# Fitting a minibinder to a cyanobacterial transcription regulator

How do you cover a greasy surface that is fringed with negative charge? Hydrophobic side chains want to be buried, while the carboxylates beside them want water or a polar partner. That is the problem at our site, on a helix-turn-helix transcription regulator from Cyanophyceae.

Here is the target: MTLTFNPEKYKELLTAYLPKIIKTEAENEEALAIVEDLMHRERSPEEDELYQLLITLIEKFEQEYYQINQQNNPQSMLLFLLDDSGKNKVDLQVFLGSESLVDNILNGKQKINIELSQKLGEFFNVEASLFHE

And here is our starting binder, of 68 residues: SKEETLRELRQLMAQAPPRMREDVRRIIKDFGITSEEELLALVEAIQNGELTRFRILIAEKKIKEARQ

A model of the two together, with the target as the first chain:
């Protein structure tokens, strides 16, 4: 068994798989399928190089399309927690006793003061400080 | 502490696109991410833009463990 990288074997792999810059979700899914297949193999040095190349290309695509916004606002936290908890807007309306209050919080017309942050922390079972700016 | 790490993770997720949030949720569930050490590694991967590589490394570990 050789541990030495063979450029001719690598050339054959590149020809077979035709890796390229990923520009669409469909292309990314194809690359992920190749990575998953290679993940299940005992890889040669040449296969490992292709594997790492594909991972790099996938990472580049996902970084460009999954950017984190650095703006902290309580409305984003509220929307995240509603989605993550499986609770919906109606559940929160019942808890707070007001449809318009919930709408105004989500629209940014109502600031989340300390009292409201404590109620939201109770509703989601999280620290109230998550809703502070 | 584990609580501080969870707080930081929630702050990152509130700022993240919905697809990233779905991916992180699946990673936590599928690989049983629970310890402070595991959560910290996940947070660092997100902050450094290395979530893809983190996901793949965990999947590799799971495959190797299943082969034993």
């Amino acid at each position: 068994m050789t541990l030495t990288f063979n450029p001719e074997k690598y050339k054959e792999l590149l020809t077979a798989y035709l890796p390229k810059i990923i520009k669409t979700e469909a292309e990314n899914e194809e690359a992920l399928a190749i990575v998953e297949d290679l993940m299940h193999r005992e890889r040669s040095p040449e296969e490992d190089e292709l594997y790492q190349l594909l991972i790099t290309l996938i990472e580049k695509f996902e970084q460009e399309y999954y950017q984190i916004n650095q703006q902290n606002n309580p409305q984003s936290m509220l929307l995240f927690l509603l989605d993550d908890s499986g609770k919906n807007k109606v559940d929160l309306q019942v808890f707070l006793g007001s449809e318009s209050l919930v709408d105004n919080i989500l629209n940014g017309k109502q600031k989340i003061n300390i009292e409201l942050s404590q109620k939201l922390g109770e509703f989601f079972n999280v620290e109230a400080s998550l809703f502070h700016e | 502490s584990k609580e501080e790490t969870l707080r930081e993770l929630r702050q990152l997720m509130a700022q993240a696109p919905p697809r990233m949030r779905e991916d992180v949720r699946r990673i936590i569930k599928d690989f049983g991410i629970t310890s402070e050490e595991e959560l910290l590694a996940l947070v660092e991967a997100i902050q450094n833009g290395e979530l893809t590589r983190f996901r793949i490394l965990i999947a590799e570990k799971k495959i190797k463990e299943a082969r034993q």

Every structure and outcome here is a model's prediction, not a measurement. A script chooses the substitutions, and we compare each mutant with the reference, the best design so far.

## I63→V

The binder with I63→V is a weaker predicted hit than the reference. Isoleucine, in the binder's fourth helix, rests against target M39 and H40. Valine is only one carbon smaller, but the model cannot place this mutant reliably, so the cause stays open.

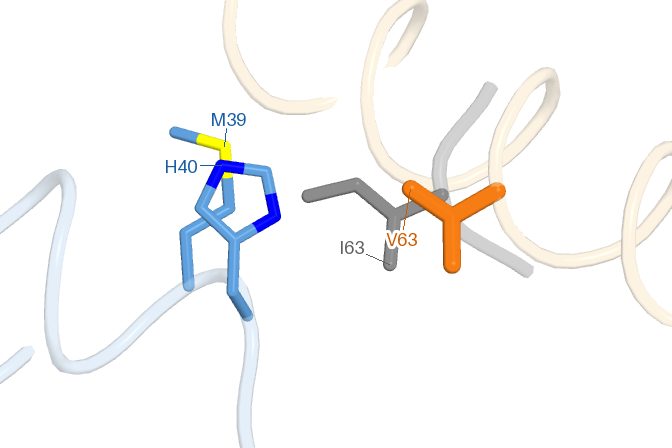
I63→V beside target M39 and H40, with the old side chain gray, the new one orange and the target's residues blue. Dashes in these pictures mark polar contacts in a single prediction; some don't hold up in repeat predictions, and the text doesn't count them.

## E60→L/I63→L

For E60→L/I63→L, the computed verdict is destabilizing for binding, with no reliable pose. Binder E60 lies against target M39, pairs with R43 and hydrogen-bonds to Y51. Leucine can supply neither polar bond, a plausible cost, although the neighbouring I63 changes too.

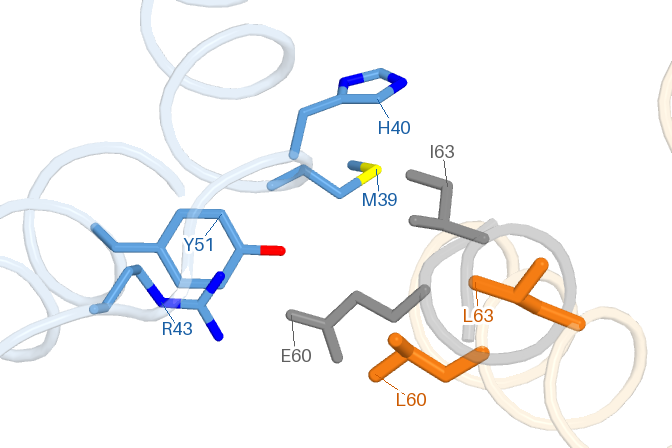
E60→L/I63→L laid onto the earlier pose, with target M39, H40, R43 and Y51.

## R10→M/A14→Q

So, R10→M/A14→Q versus the reference: the mutant is predicted to bind more weakly, and its placement is uncertain. In the first helix, R10 lies along target F80, V126 and L130, while A14 meets M77 and F80. Polar glutamine may fit that greasy spot poorly, but we also remove a charge.

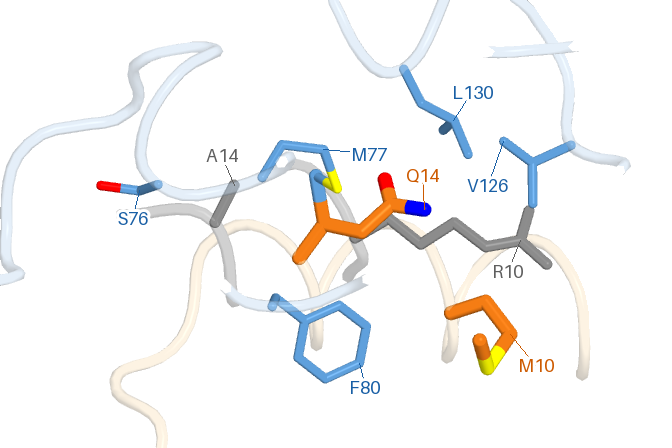
R10→M/A14→Q with target M77, F80, V126 and L130.

## R7→K/G49→R

Per the model, R7→K/G49→R probably enhances recognition of the target, so this becomes our reference. Lysine keeps the salt bridge to target E127 and leans on V126. In the loop, glycine's backbone bond to target Q63 gives way to a hydrogen bond from arginine to Q70. The pose shifts, and binder R10 finds target L81 and D84, so credit is hard to divide.

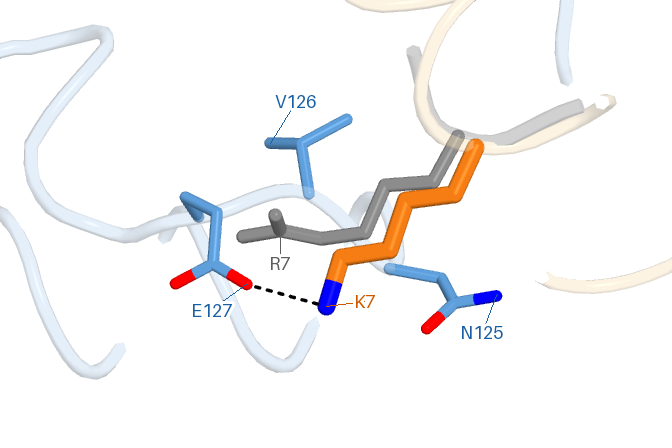
R7→K with target N125, V126 and E127, the old binder laid onto the new pose.

## R25→H

With R25→H, predicted affinity holds steady, and we keep the reference. This second-helix arginine lies on target F80 and pairs with D83, whereas histidine only grazes F80. Apparently that salt bridge is dispensable.

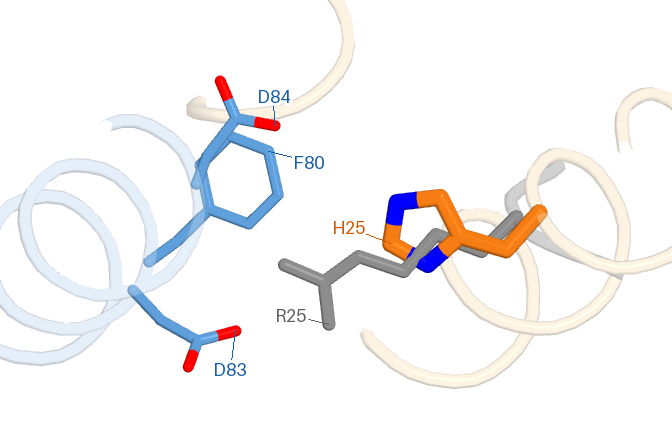
R25→H with target F80, D83 and D84.

## M13→F/R21→T/D23→M

The binder bearing M13→F/R21→T/D23→M is expected to stick far worse than the reference. Binder M13 and R21 both contact target F80; R21 also hydrogen-bonds to target N72 and S76, and binder D23 to target Y66. A rigid ring, a shorter side chain and a lost carboxylate could each disturb this arrangement. No dependable pose emerges to tell us which.

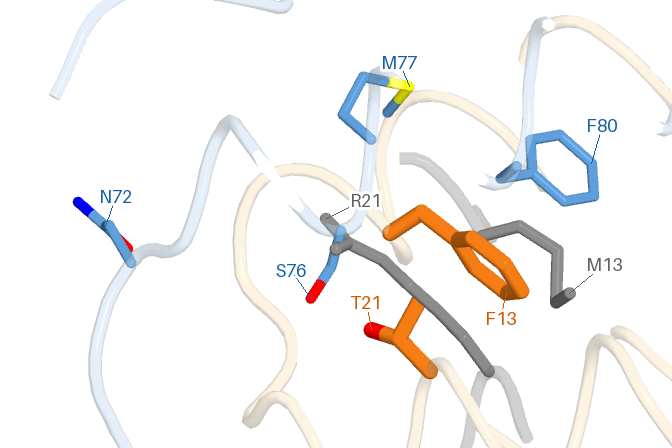
R21→T and M13→F with target N72, S76, M77 and F80.

## Q11→R/A14→V/R53→N

Q11→R/A14→V/R53→N gives a much weaker predicted hit. Glutamine lies across target V126, E127 and L130, bonding to the E127 backbone; arginine finds no lasting partner. Valine still reaches target M77, F80 and L81, but asparagine gives up the salt bridge to E59. Binder K7 also loses its contacts, so the damage may be spread out.

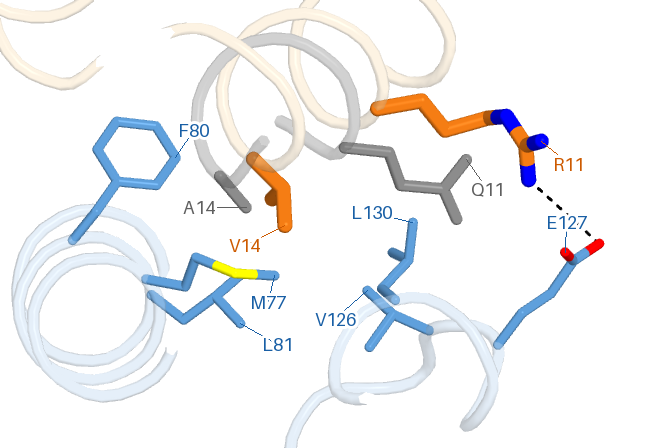
A14→V and Q11→R with target M77, F80, L81, V126, E127 and L130.

## R10→K/A14→G/R25→Q

The model calls R10→K/A14→G/R25→Q destabilizing for binding. Lysine keeps target L81 and V126 but trades the D84 salt bridge for a bond to the F124 backbone. Glycine, lacking alanine's methyl, hardly reaches target M77 and F80, and may loosen the helix. Glutamine drops the D83 pairing, which histidine also lost without penalty, so positions 10 and 14 are likelier causes.

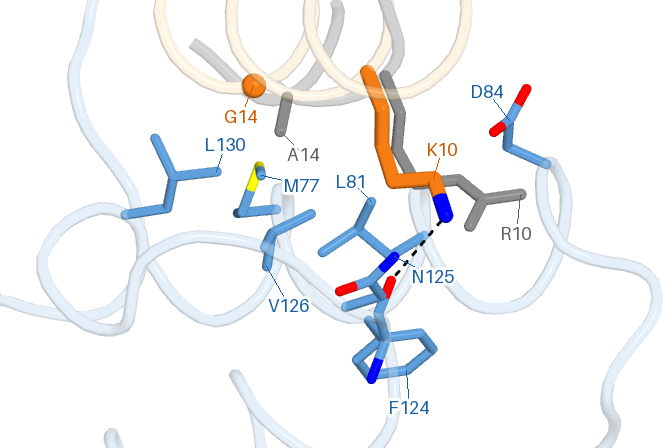
R10→K and A14→G with target M77, L81, D84, F124 and V126.

## K7→H/R53→Q

Set against the reference, K7→H/R53→Q is predicted to bind more weakly. Histidine has no stable hold where lysine met target V126 and E127. Glutamine still hydrogen-bonds to target E59, but without a charge. Losing positive partners for these glutamates is a reasonable explanation.

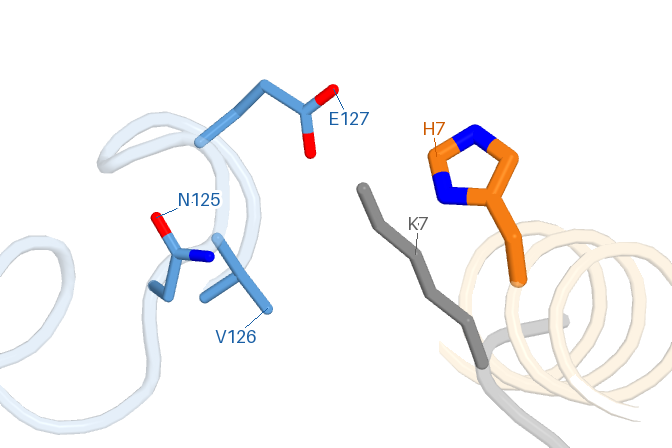
K7→H with target N125, V126 and E127.

## D23→Q/E50→A/I63→Y

Per the model, D23→Q/E50→A/I63→Y probably enhances recognition greatly, and we carry all three forward. Position 23 exchanges a hydrogen bond to target Y66 for one to E29. Position 50 only brushes target E62, before and after. Tyrosine, interestingly, keeps neither of isoleucine's contacts with target M39 and H40. Removing carboxylates near an acidic surface may ease repulsion, but no substitution is tested alone.

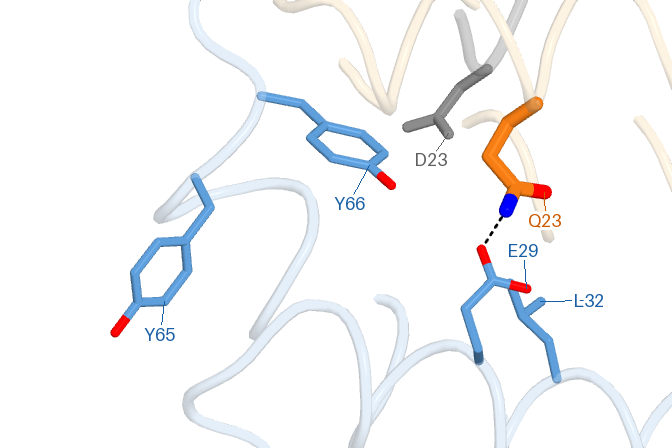
D23→Q with target E29, L32, Y65 and Y66.

## I56→T

With I56→T, computed affinity falls. This fourth-helix isoleucine sits against target I55. Threonine keeps that contact and even adds target Y51, but it brings a hydroxyl to a hydrophobic patch. The chemistry of the contact seems to matter more than its extent.

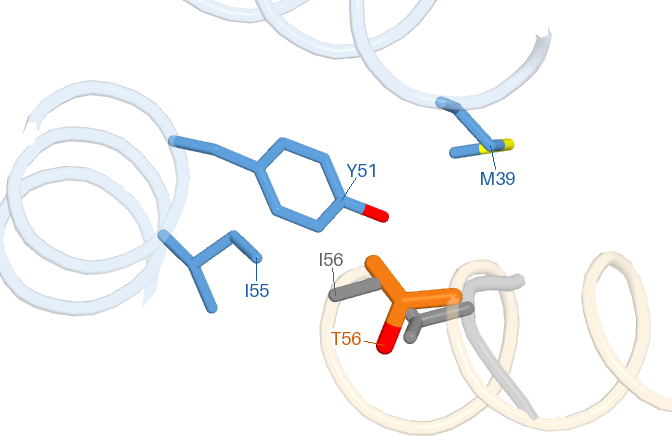
I56→T with target M39, Y51 and I55.

## Q15→G/Y63→L

The binder bearing Q15→G/Y63→L should stick about as well as the reference, by prediction, and we leave the reference unchanged. Glycine loses glutamine's side-chain contacts with target I68, N69 and L130, yet keeps the backbone bond to N69. At position 63, neither residue engages the target consistently. Both positions look tolerant here, unless the effects cancel.

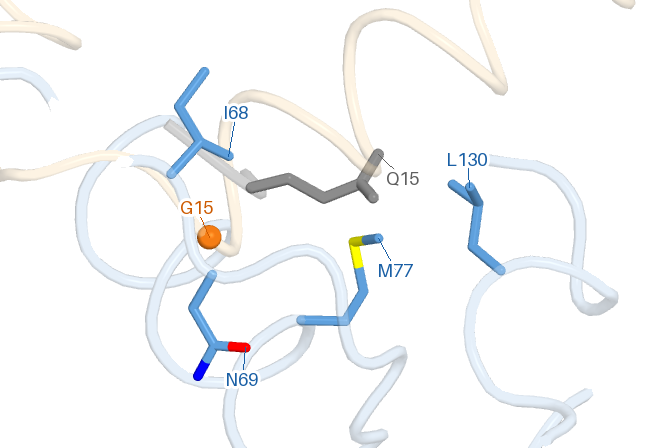
Q15→G with target I68, N69, M77 and L130.

## K7→R/Q23→D/R49→G

K7→R/Q23→D/R49→G is a far weaker predicted hit. All three restore starting residues. By now, binder R49 hydrogen-bonds to target Q63 and lies along Y66 and Q67; glycine abandons all that. Aspartate loses the bond to target E29 and returns negative charge, while arginine at position 7 misses the E127 salt bridge. Any of these could contribute.

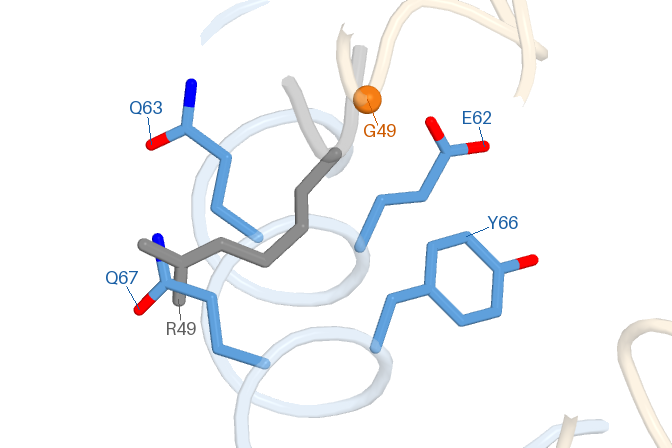
R49→G with target E62, Q63, Y66 and Q67.

## K7→Y/R49→H/I56→T

For K7→Y/R49→H/I56→T, the computed verdict is strongly destabilizing for binding. Tyrosine touches target N125 and V126 but cannot form a salt bridge with E127. Histidine still meets target Q63 and Y66, without arginine's hydrogen bonds. Threonine behaves as before, and its smaller penalty alone suggests that the other substitutions add to the loss.

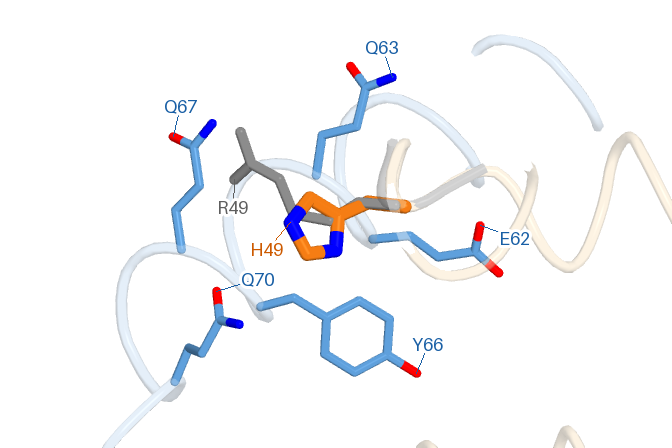
R49→H with target E62, Q63, Y66, Q67 and Q70.

## R25→K/R49→A/R53→I

So, R25→K/R49→A/R53→I versus the reference: predicted binding is much weaker. Lysine leaves target F80 and D83, alanine scarcely reaches Q63, and isoleucine puts hydrocarbon against E59 where there was a salt bridge. Since position 25 tolerates histidine, I suspect positions 49 and 53.

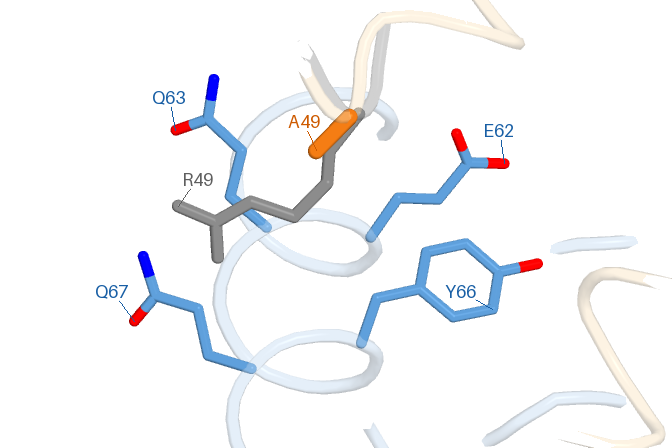
R49→A with target E62, Q63, Y66 and Q67.

## R19→P

Per the model, R19→P probably enhances recognition, making this the new reference. Both side chains rest against target E25, and binder Q23 now hydrogen-bonds to that glutamate. Position 19 lies at the beginning of the second helix, where proline fits well, so its ring may steady the backbone.

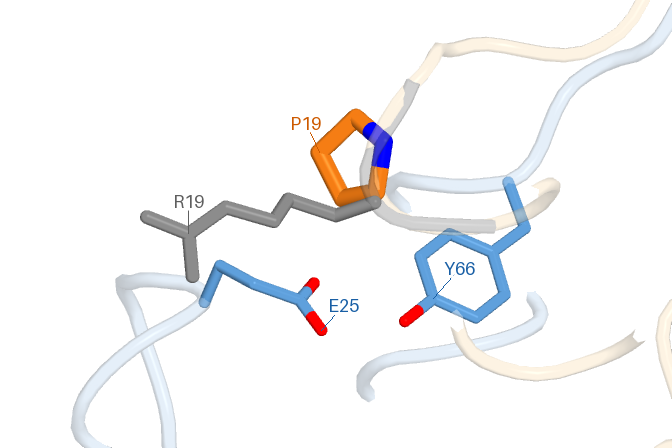
R19→P with target E25 and Y66.

## L12→D

With L12→D, predicted affinity falls sharply. Leucine only skims target I68, and aspartate makes no persistent contact, which hardly explains so large a drop. Perhaps leucine supports the binder's first helix, or the added negative charge is unwelcome. Nearby, binder Q15 loses target I68.

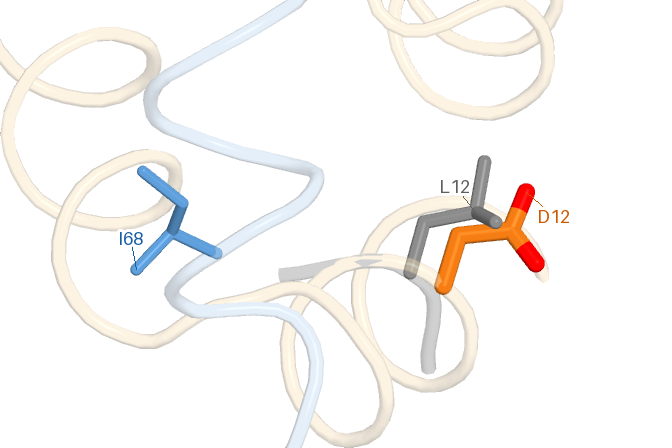
L12→D with target I68.

## M20→D/N48→L

The binder bearing M20→D/N48→L is expected to stick far worse, and the model finds no trustworthy pose. Methionine nestles against target Y66 and I68, where a carboxylate would probably be costly to bury. N48, ending the third helix, bonds to target Q63 through its backbone. Leucine could do that in principle, so position 20 is the stronger suspect, though not isolated.

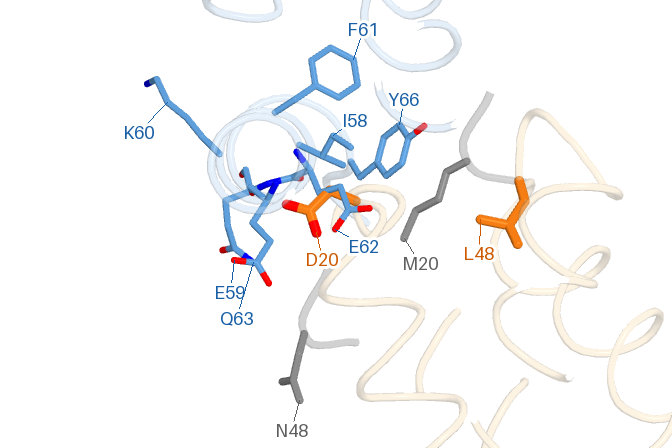
M20→D/N48→L laid onto the earlier pose, with target E62, Q63 and Y66.

## M13→I

M13→I makes a much weaker predicted hit. Both residues contact target F80, but binder K7 loses target V126 and E127, and binder R10 loses target L81. Isoleucine branches next to the backbone and may nudge the first helix out of position, where flexible methionine can adapt.

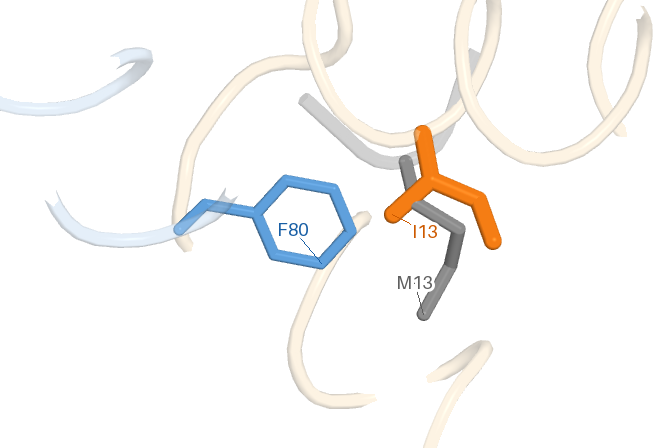
M13→I with target F80.

## What this target wants

The best design carries R7→K/R19→P/D23→Q/G49→R/E50→A/I63→Y. It is predicted to bind far better than the start, and the model is confident of its interface.

Here is its sequence: SKEETLKELRQLMAQAPPPMREQVRRIIKDFGITSEEELLALVEAIQNRALTRFRILIAEKKYKEARQ

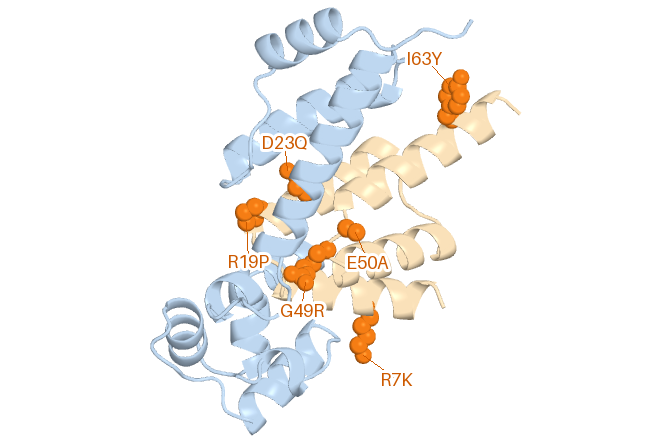
The final complex, with the target pale blue, the binder pale orange and side chains that differ from the start as orange spheres.

The predictions favor well-fitted hydrophobic contacts: binder M13 and A14 on the target patch around F80, binder M20 against target Y66 and I68, and binder I56 against target I55. Single substitutions support methionine at 13 and isoleucine at 56, along with leucine at 12 and proline at 19, which may work by shaping the binder.

Around these contacts, the predictions favor long polar side chains, mostly positive. Binder K7 pairs with target E127, binder R10 with target D84, and binder R53 with target E59. Binder Q11 lies along the target's V126–E127 loop, and binder R49 along target Q63, Y66 and Q67. Neutral residues at 23 and 50 appear to suit the acidic surroundings. All of this evidence comes from combined substitutions, so it is less certain for any one position.

Positions 15 and 25 look more forgiving, as does 63 in the later design. What the predictions discourage is aspartate at 12 or 20, isoleucine at 13, a hydroxyl at 56, and stripping away the positive side chains at 7, 49 and 53.